Editing a minibinder against a nuclear transport factor 2 family protein

The target is a nuclear transport factor 2 family protein from Actinomycetes.

Target sequence: MRLDYTSLNGGEPVVLGPGQIVDAWERGLGGYDATHHMITNHLVEVTGDTAVCTASFQATHRLENRFGSPLWTLGGTYRFDLVREGDWKIGGLVMTATWADGNQQLATLAAEGR

Starting binder sequence: SEKEKVLMLVELFMFMRDMSFSGSFFDELGIESEEDAELAFDFASYLVKNNIPFSGNMSPEEFLKMYRKFKERRRQ

Modelled complex:
């Protein structure tokens, strides 16, 4: 699966297998007290054995700490690229971050707490 | 329809990601290897292919029960 989070993190898109995706989620999200991803406004276009799904998102992360706000939120859009090889599968994800608010240092604290 | 299947798969993917905050969800799924992770994503495709009802408000425990039944059937 190709992941493009460069709008937030810079660098280059990466290709991850299923186990690497799970590891990334655990490292990135597992250190928070809670997370919630709201996904809305889905648009799906199917062309033969390929599809594109676009959506808007707002992701909130919570971690209690002694140094600042326990919250930060990221907003933007997703583009999913899908292929049908027997069954539908997600082949790619592009996250385009358009705004952020709150204590983004929580991302570092969450990662260190793992 | 194919559009509905695509949408359902995206929703399942995001559900699994959102559940990762607990730190125990993937441990309870039994993901210890690349093969285990592949099976978890195969389960999502299985739900979509067979039009098995899914809700983003489903509890982690209910999802785990469905997954364990899926794993048992594949071993037979």
């Amino acid at each position: 699966m190709r992941l493009d989070y460069t709008s937030l993190n810079g660098g280059e898109p990466v290709v991850l297998g299923p186990g690497q995706i799970v590891d990334a989620w655990e490292r990135g999200l597992g250190g928070y007290d809670a997370t919630h991803h709201m996904i809305t406004n889905h648009l799906v276009e199917v062309t033969g054995d390929t599809a594109v799904c676009t959506a808007s998102f707002q992701a909130t992360h919570r971690l209690e700490n002694r140094f600042g706000s326990p919250l930060w939120t990221l907003g933007g859009t997703y583009r999913f690229d899908l292929v049908r090889e027997g069954d539908w599968k997600i082949g790619g994800l592009v996250m385009t971050a358009t705004w952020a608010d709150g204590n983004q240092q929580l991302a570092t604290l969450a990662a260190e707490g793992r | 329809s194919e559009k509905e299947k695509v949408l359902m798969l995206v929703e399942l993917f995001m559900f699994m990601r959102d559940m990762s905050f607990s730190g125990s969800f993937f441990d309870e799924l039994g993901i210890e290897s690349e093969e285990d992770a592949e099976l978890a994503f195969d389960f999502a495709s299985y739900l979509v292919k067979n039009n098995i009802p899914f809700s983003g408000n489903m509890s982690p425990e209910e999802f785990l029960k469905m997954y364990r039944k899926f794993k048992e059937r594949r071993r037979q």

All structures and outcomes here come from computational predictions assessed at the binding interface, not from measurements.

1. Binder valine 6 to glutamate. Predicted binding is far weaker than for the reference, the best design so far, which here is the starting binder. Val6, in the first helix, sits among the target's Val44, Ala51, Leu82 and Trp88. The mutant cannot be placed reliably on the target, probably because burying a charge in this hydrophobic pocket is costly. Valine stays.

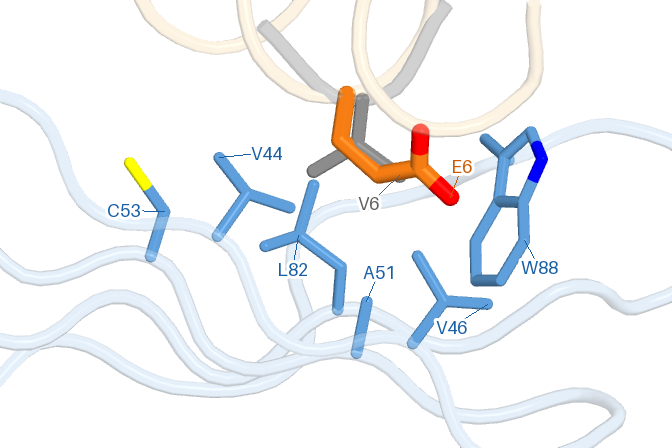
Valine 6 to glutamate, with the old side chain gray, the new one orange, and target residues including Val44, Leu82 and Trp88 blue. Dashes in these pictures mark polar contacts in a single prediction; the text counts only contacts that most of the models share.

2. Arginine 17 to valine and glutamate 34 to leucine. The modelled interface deteriorates sharply, and both edits are dropped. In the first helix, Arg17 hydrogen-bonds to target Tyr5 and Tyr78 and lies against Trp25, Leu29 and His37; the shorter valine reaches only Trp25 and His37. In the third helix, leucine cannot reproduce Glu34's hydrogen bond to the target's Gly19 backbone. Either loss could contribute.

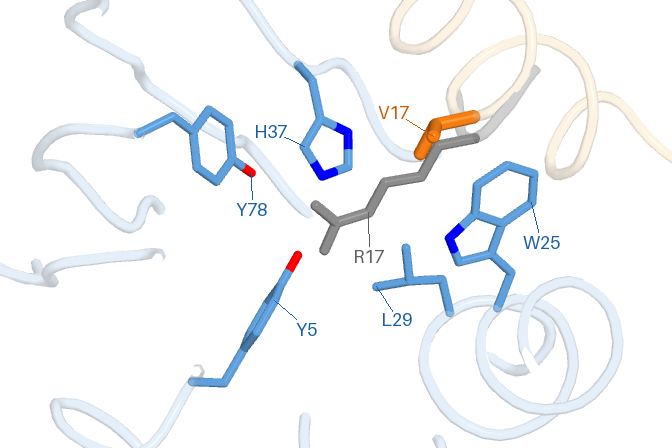
Arginine 17 to valine, with target Tyr5, Trp25, Leu29, His37 and Tyr78.

3. Lysine 3 to arginine and phenylalanine 21 to glycine. Predicted binding is about the same, so the reference stands. These positions lie at opposite ends of the first helix. Arg3 touches target Val44 as lysine does, while Gly21 largely gives up the ring's contact with target Thr35. The binder's Asp18 gains a backbone hydrogen bond with Thr35 and contact with target His36, which may compensate.

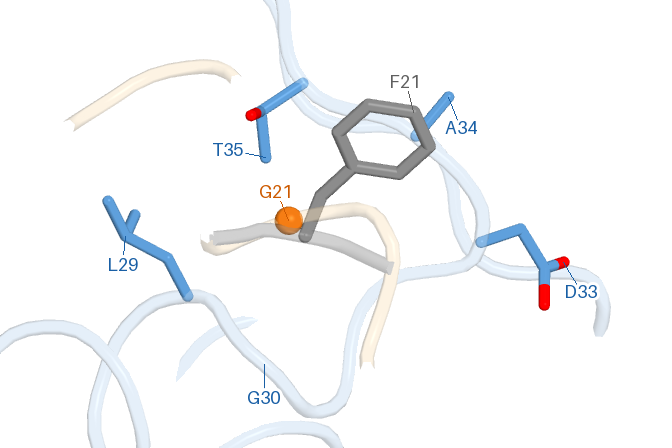
Phenylalanine 21 to glycine, with target Leu29, Asp33, Ala34 and Thr35.

4. Aspartate 18 to glutamate and serine 20 to alanine. The modelled interface improves, and this mutant becomes the reference. Both edits fall late in the first helix. Where Asp18 hydrogen-bonds to target His37, the longer Glu18 bonds to that residue's backbone and to target Thr35. Ala20 keeps serine's contact with target Trp25 and adds Leu29, and the binder's Arg17 gains a hydrogen bond to His37. Longer polar reach and a small, helix-friendly methyl group are both plausible benefits, but their effects cannot be separated.

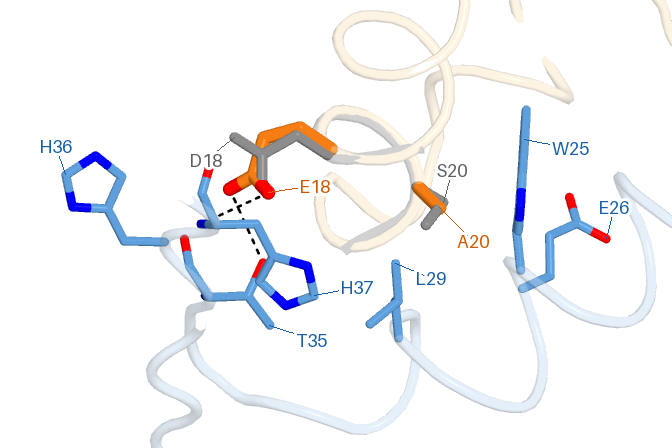
Aspartate 18 to glutamate and serine 20 to alanine, with target Trp25, Leu29, Thr35 and His37.

5. Alanine 20 to valine and alanine 37 to glutamine. Predicted binding is much weaker, so both alanines stay. Val20 still meets target Trp25 but trades Leu29 for Glu26, and Gln37, in the third helix, touches target Gly19 and Val22 instead of Pro18. The binder's Met16 and Phe26 come away from Trp25, and its Glu18 loses the bond to target Thr35. Extra bulk at either site may be disturbing a close fit.

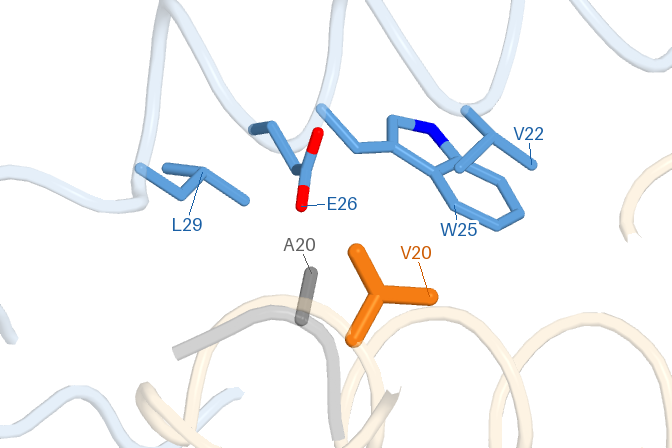
Alanine 20 to valine, with target Val22, Trp25, Glu26 and Leu29.

6. Valine 10 to alanine. The modelled interface deteriorates, and the edit is discarded. From the middle of the first helix, Val10 contacts target Cys53 and Phe80, whereas alanine reaches only Phe80. The binder's Glu18 also loses its bond to the target's His37 backbone. The smaller side chain probably leaves this hydrophobic site underfilled.

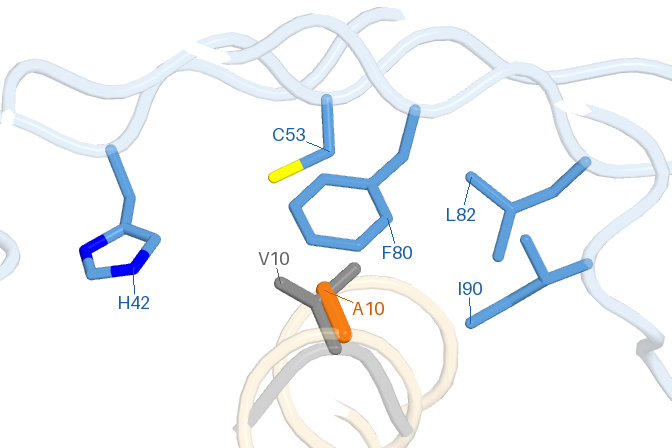
Valine 10 to alanine, with target Cys53, Phe80 and Leu82.

7. Glutamate 34 to threonine and alanine 37 to arginine. Predicted binding is far weaker, and neither edit is kept. In the reference, both residues rest against target Pro18, and Glu34 hydrogen-bonds to the target's Gly19 backbone. No dependable bound arrangement emerges for the mutant, so its contacts are unknown. Threonine may be too short for that bond, or arginine too large for the space.

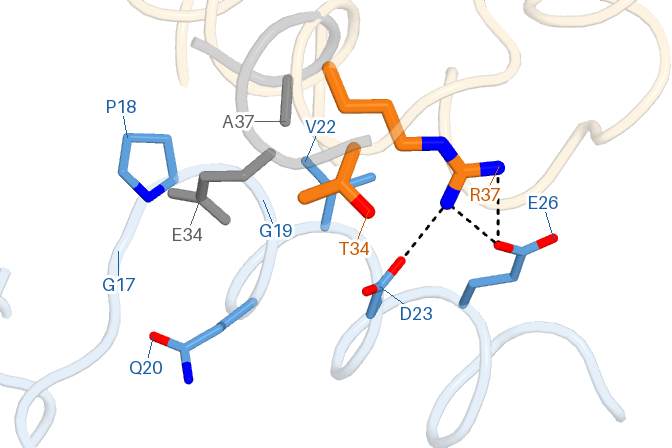
Glutamate 34 to threonine and alanine 37 to arginine, with target Gly17, Pro18, Gly19 and Val22.

8. Arginine 17 to proline. The modelled interface deteriorates severely, leaving the reference in place. Proline retains contact with target Trp25 but none of arginine's hydrogen bonds to Tyr5, His37 and Tyr78. Nearby, the binder's Glu18 loses its bond to target Thr35, and its Ala20 leaves target Trp25 and Leu29. Proline lacks the backbone amide hydrogen that a helix uses, so local distortion is a likely cause.

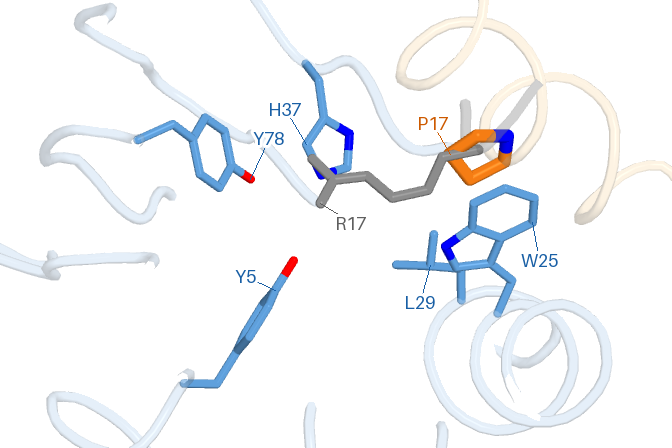
Arginine 17 to proline, with target Tyr5, Trp25, His37 and Tyr78.

9. Phenylalanine 15 to tyrosine and phenylalanine 21 to glutamine. Predicted binding is stronger, and both edits enter the reference. Position 15, in the first helix, has no lasting target contact with either ring. Phe21 only grazes the target, whereas Gln21 lies against target Leu29 and Thr35 and hydrogen-bonds to the backbone of Tyr32 and Asp33. Some contacts lapse elsewhere, including binder Ile31 with target Val22. An amide suits exposed backbone and offers a plausible explanation, although neither edit is tested alone.

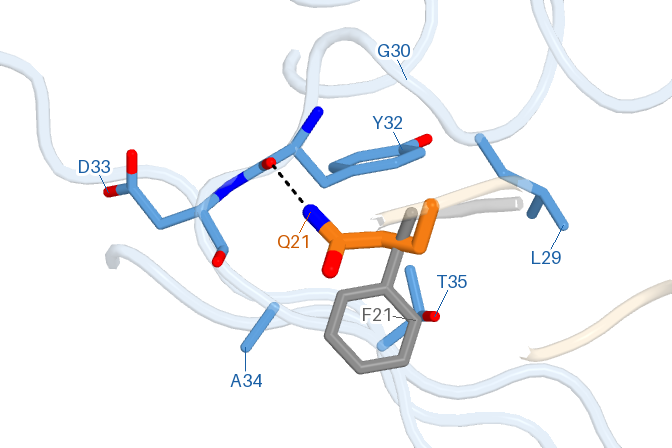
Phenylalanine 21 to glutamine, with target Leu29, Tyr32, Asp33 and Thr35.

10. Lysine 65 to arginine. The modelled interface is essentially unchanged, and lysine stays. Neither side chain engages the target consistently from this spot in the fourth helix, and the positive charge is preserved, which probably explains the neutral result.

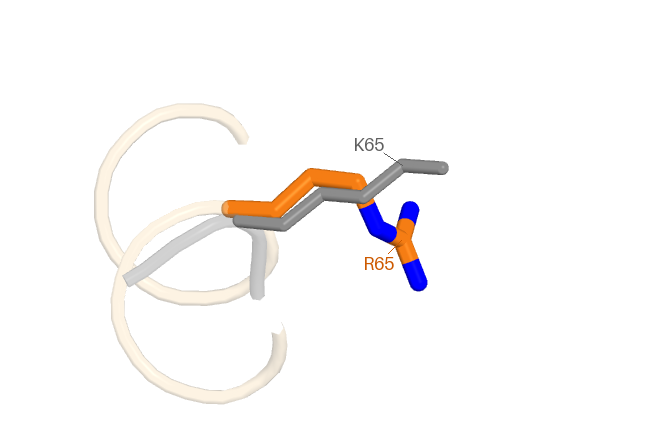
Lysine 65 to arginine, with no target residue near enough to be drawn.

11. Valine 6 to alanine and alanine 37 to isoleucine. Predicted binding is much weaker, and the mutant is set aside. Ala6 loses target Trp88 and only brushes Val44, Ala51 and Leu82. Ile37 keeps target Pro18 and adds Gly19, while the binder's Leu9 and Val10 gain contact with target Leu82. An underfilled pocket at position 6, crowding at position 37, or both could outweigh those gains.

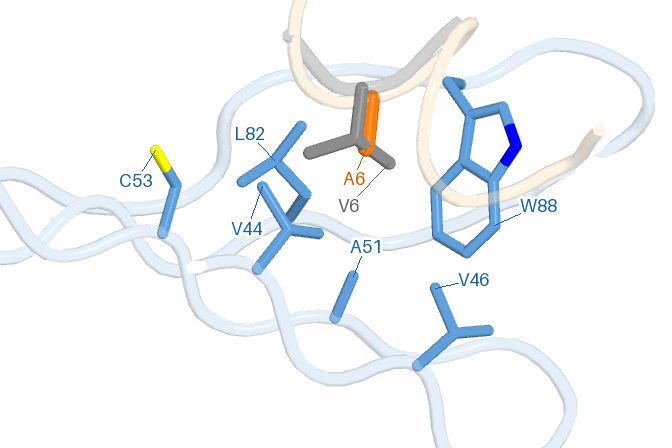
Valine 6 to alanine, with target Val44, Ala51, Leu82 and Trp88.

12. Lysine 3 to phenylalanine. There is little change in predicted binding, so the reference holds. The ring lies against target Val44 just as lysine does, and a new contact between binder Phe13 and target Leu93 brings no evident benefit. Position 3 seems to gain nothing from being more hydrophobic.

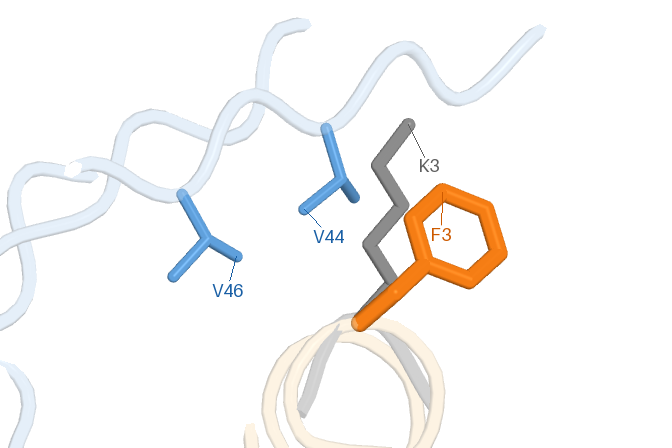
Lysine 3 to phenylalanine, with target Val44 and Val46.

13. Methionine 16 to leucine and arginine 17 to glutamine. The modelled interface stays about level, and neither edit is carried forward. Leu16 preserves methionine's contact with target Trp25. Gln17 also stays against Trp25 and hydrogen-bonds to it, giving up arginine's bonds to target Tyr5 and Tyr78. Meanwhile, the binder's Glu18 gains contact with target His36 and a bond to the His37 backbone. The bonds to the tyrosines therefore appear replaceable.

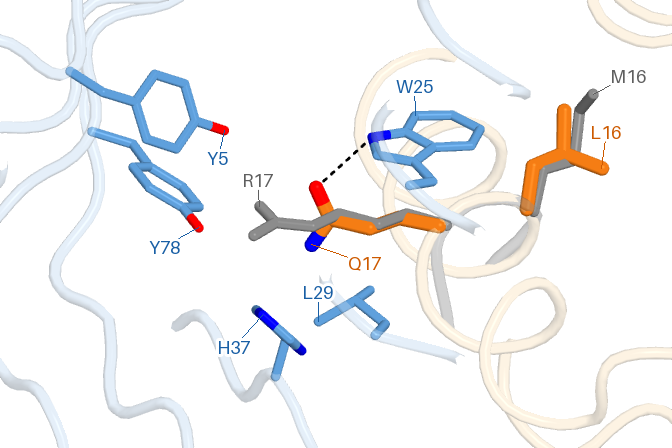
Methionine 16 to leucine and arginine 17 to glutamine, with target Tyr5, Trp25 and Tyr78.

14. Glutamate 18 to aspartate and alanine 20 to arginine. Predicted binding becomes far weaker, and both edits are rejected. Asp18 touches target His37 but lacks glutamate's bond to Thr35. Arg20 leaves alanine's place against target Trp25 and Glu26 and merely skims Leu29 and Gly30. The binder's Arg17 and Gln21 also lose their bonds to target Tyr5 and the Tyr32 backbone, respectively. Shorter reach at 18 or excess bulk at 20 may shift this end of the helix.

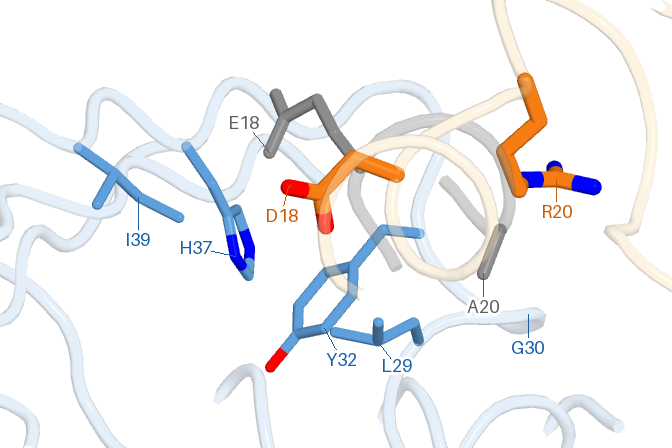
Glutamate 18 to aspartate and alanine 20 to arginine, with the old binder overlaid on the new pose beside target Leu29, Gly30, Tyr32 and His37.

15. Arginine 17 to histidine. The modelled interface improves, making this mutant the reference. Histidine gives up the hydrogen bonds to target Tyr5 and Tyr78, keeps Trp25, and adds contacts with Leu29 and His37. Next door, the binder's Glu18 settles against target His36 and His37 and bonds to the His37 backbone. A compact polar ring seems to fit this partly aromatic site better than the long, charged arginine.

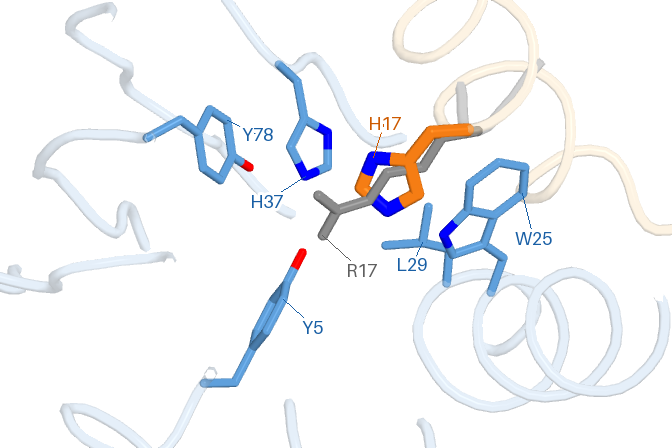
Arginine 17 to histidine, with target Tyr5, Trp25, Leu29, His37 and Tyr78.

16. Glutamate 18 to histidine and lysine 49 to methionine. Predicted binding is much weaker, so the reference is retained. Glu18 hydrogen-bonds to target Thr35 and His37, but His18 finds no consistent partner. In the third helix, Met49 still touches target Asp87 but, being uncharged, cannot form lysine's salt bridge. Both edits remove polar interactions, and either could account for the decline.

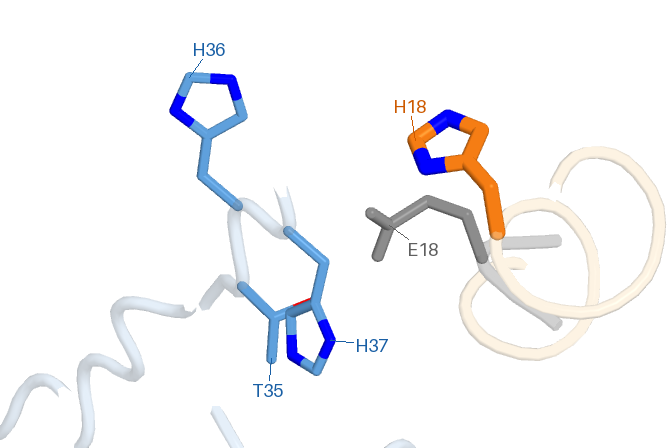
Glutamate 18 to histidine, with target Thr35, His36 and His37.

17. Lysine 3 to glutamate. Predicted binding hardly moves, and lysine remains. Glu3 keeps the contact with target Val44 and adds Val46. Tolerance of a charge reversal suggests that this position meets the target through its side-chain carbons, with the tip left in solvent.

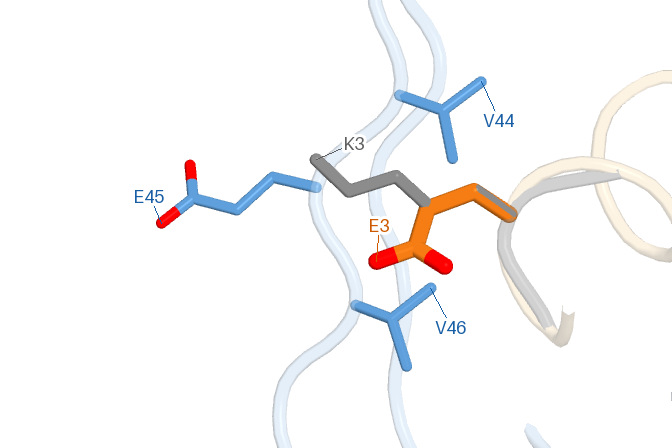
Lysine 3 to glutamate, with target Val44, Glu45 and Val46.

18. Alanine 20 to leucine and glutamate 38 to tryptophan. The modelled interface deteriorates greatly, and neither edit survives. Leu20 keeps target Trp25 but loses Glu26, while Trp38, in the third helix, meets target Pro18 as glutamate does. The binder's Phe26 parts from Trp25, and its Gln21 loses the bond to the target's Tyr32 backbone. Either larger side chain may be displacing its neighbours.

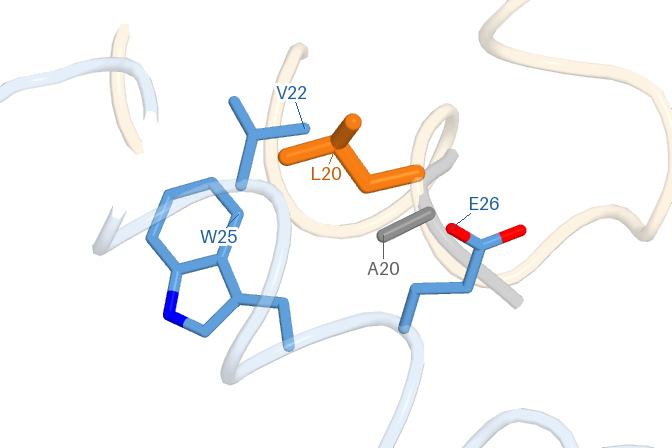
Alanine 20 to leucine, with target Val22, Trp25 and Glu26.

19. Glycine 23 to tyrosine. Predicted binding is weaker, so glycine stays. In the loop after the first helix, Gly23 makes only glancing contact with target Glu26. Tyrosine reaches target Gly30, but contacts lapse between binder Glu18 and target His37, and between binder Ala20 and Glu26. The loop may need glycine's flexibility or small size to keep the helix end seated.

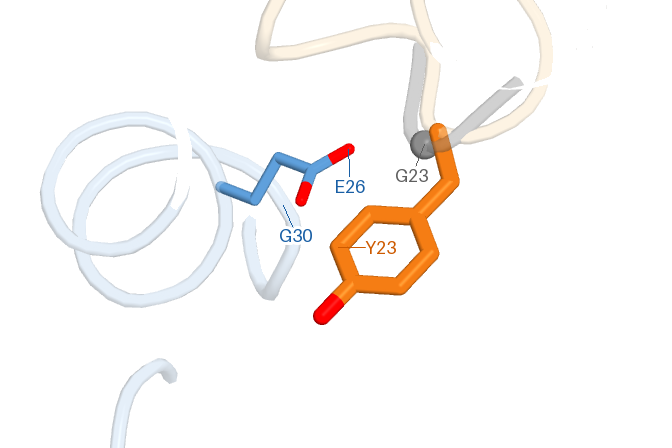
Glycine 23 to tyrosine, with target Glu26 and Gly30.

The best design overall is mutant 15, with far stronger predicted binding than the starting binder and a confidently modelled interface. It carries phenylalanine 15 to tyrosine, arginine 17 to histidine, aspartate 18 to glutamate, serine 20 to alanine and phenylalanine 21 to glutamine.

Final binder sequence: SEKEKVLMLVELFMYMHEMAQSGSFFDELGIESEEDAELAFDFASYLVKNNIPFSGNMSPEEFLKMYRKFKERRRQ

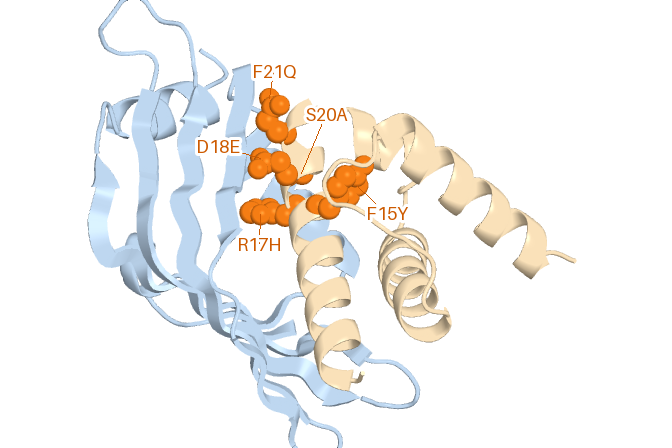
The whole final complex, with the target pale blue, the binder pale orange, and side chains that differ from the start as orange spheres.

Against this target, the predictions favor a first helix with a closely fitted hydrophobic face. Binder Val6, Leu9, Val10, Phe13 and Met14 cover a target surface that includes Val44, Phe80, Leu82, Trp88 and Ile90. Valine is preferred over the alternatives tried at 6 and 10. Binder Met16, Phe26 and Phe41 help enclose target Trp25.

Toward the end of that helix, the favored combination is more polar: a compact histidine at 17 against target Trp25, Leu29 and His37, a glutamate at 18 long enough to bond to target Thr35 and His37, a small alanine at 20, and a glutamine at 21 bonding to the target's Tyr32 backbone. In the third helix, the best model keeps Glu34 and Ala37 beside target Pro18 and Gly19, and Lys49 paired with target Asp87. Binder positions 3 and 65 tolerate the substitutions tried.

The predictions argue against a buried charge at 6, a smaller side chain at 10, proline at 17 and tyrosine in place of the loop glycine at 23. They also suggest avoiding bulk at 20 and 37 and preserving the polar interactions of 18, 34 and 49, though that evidence comes only from paired edits.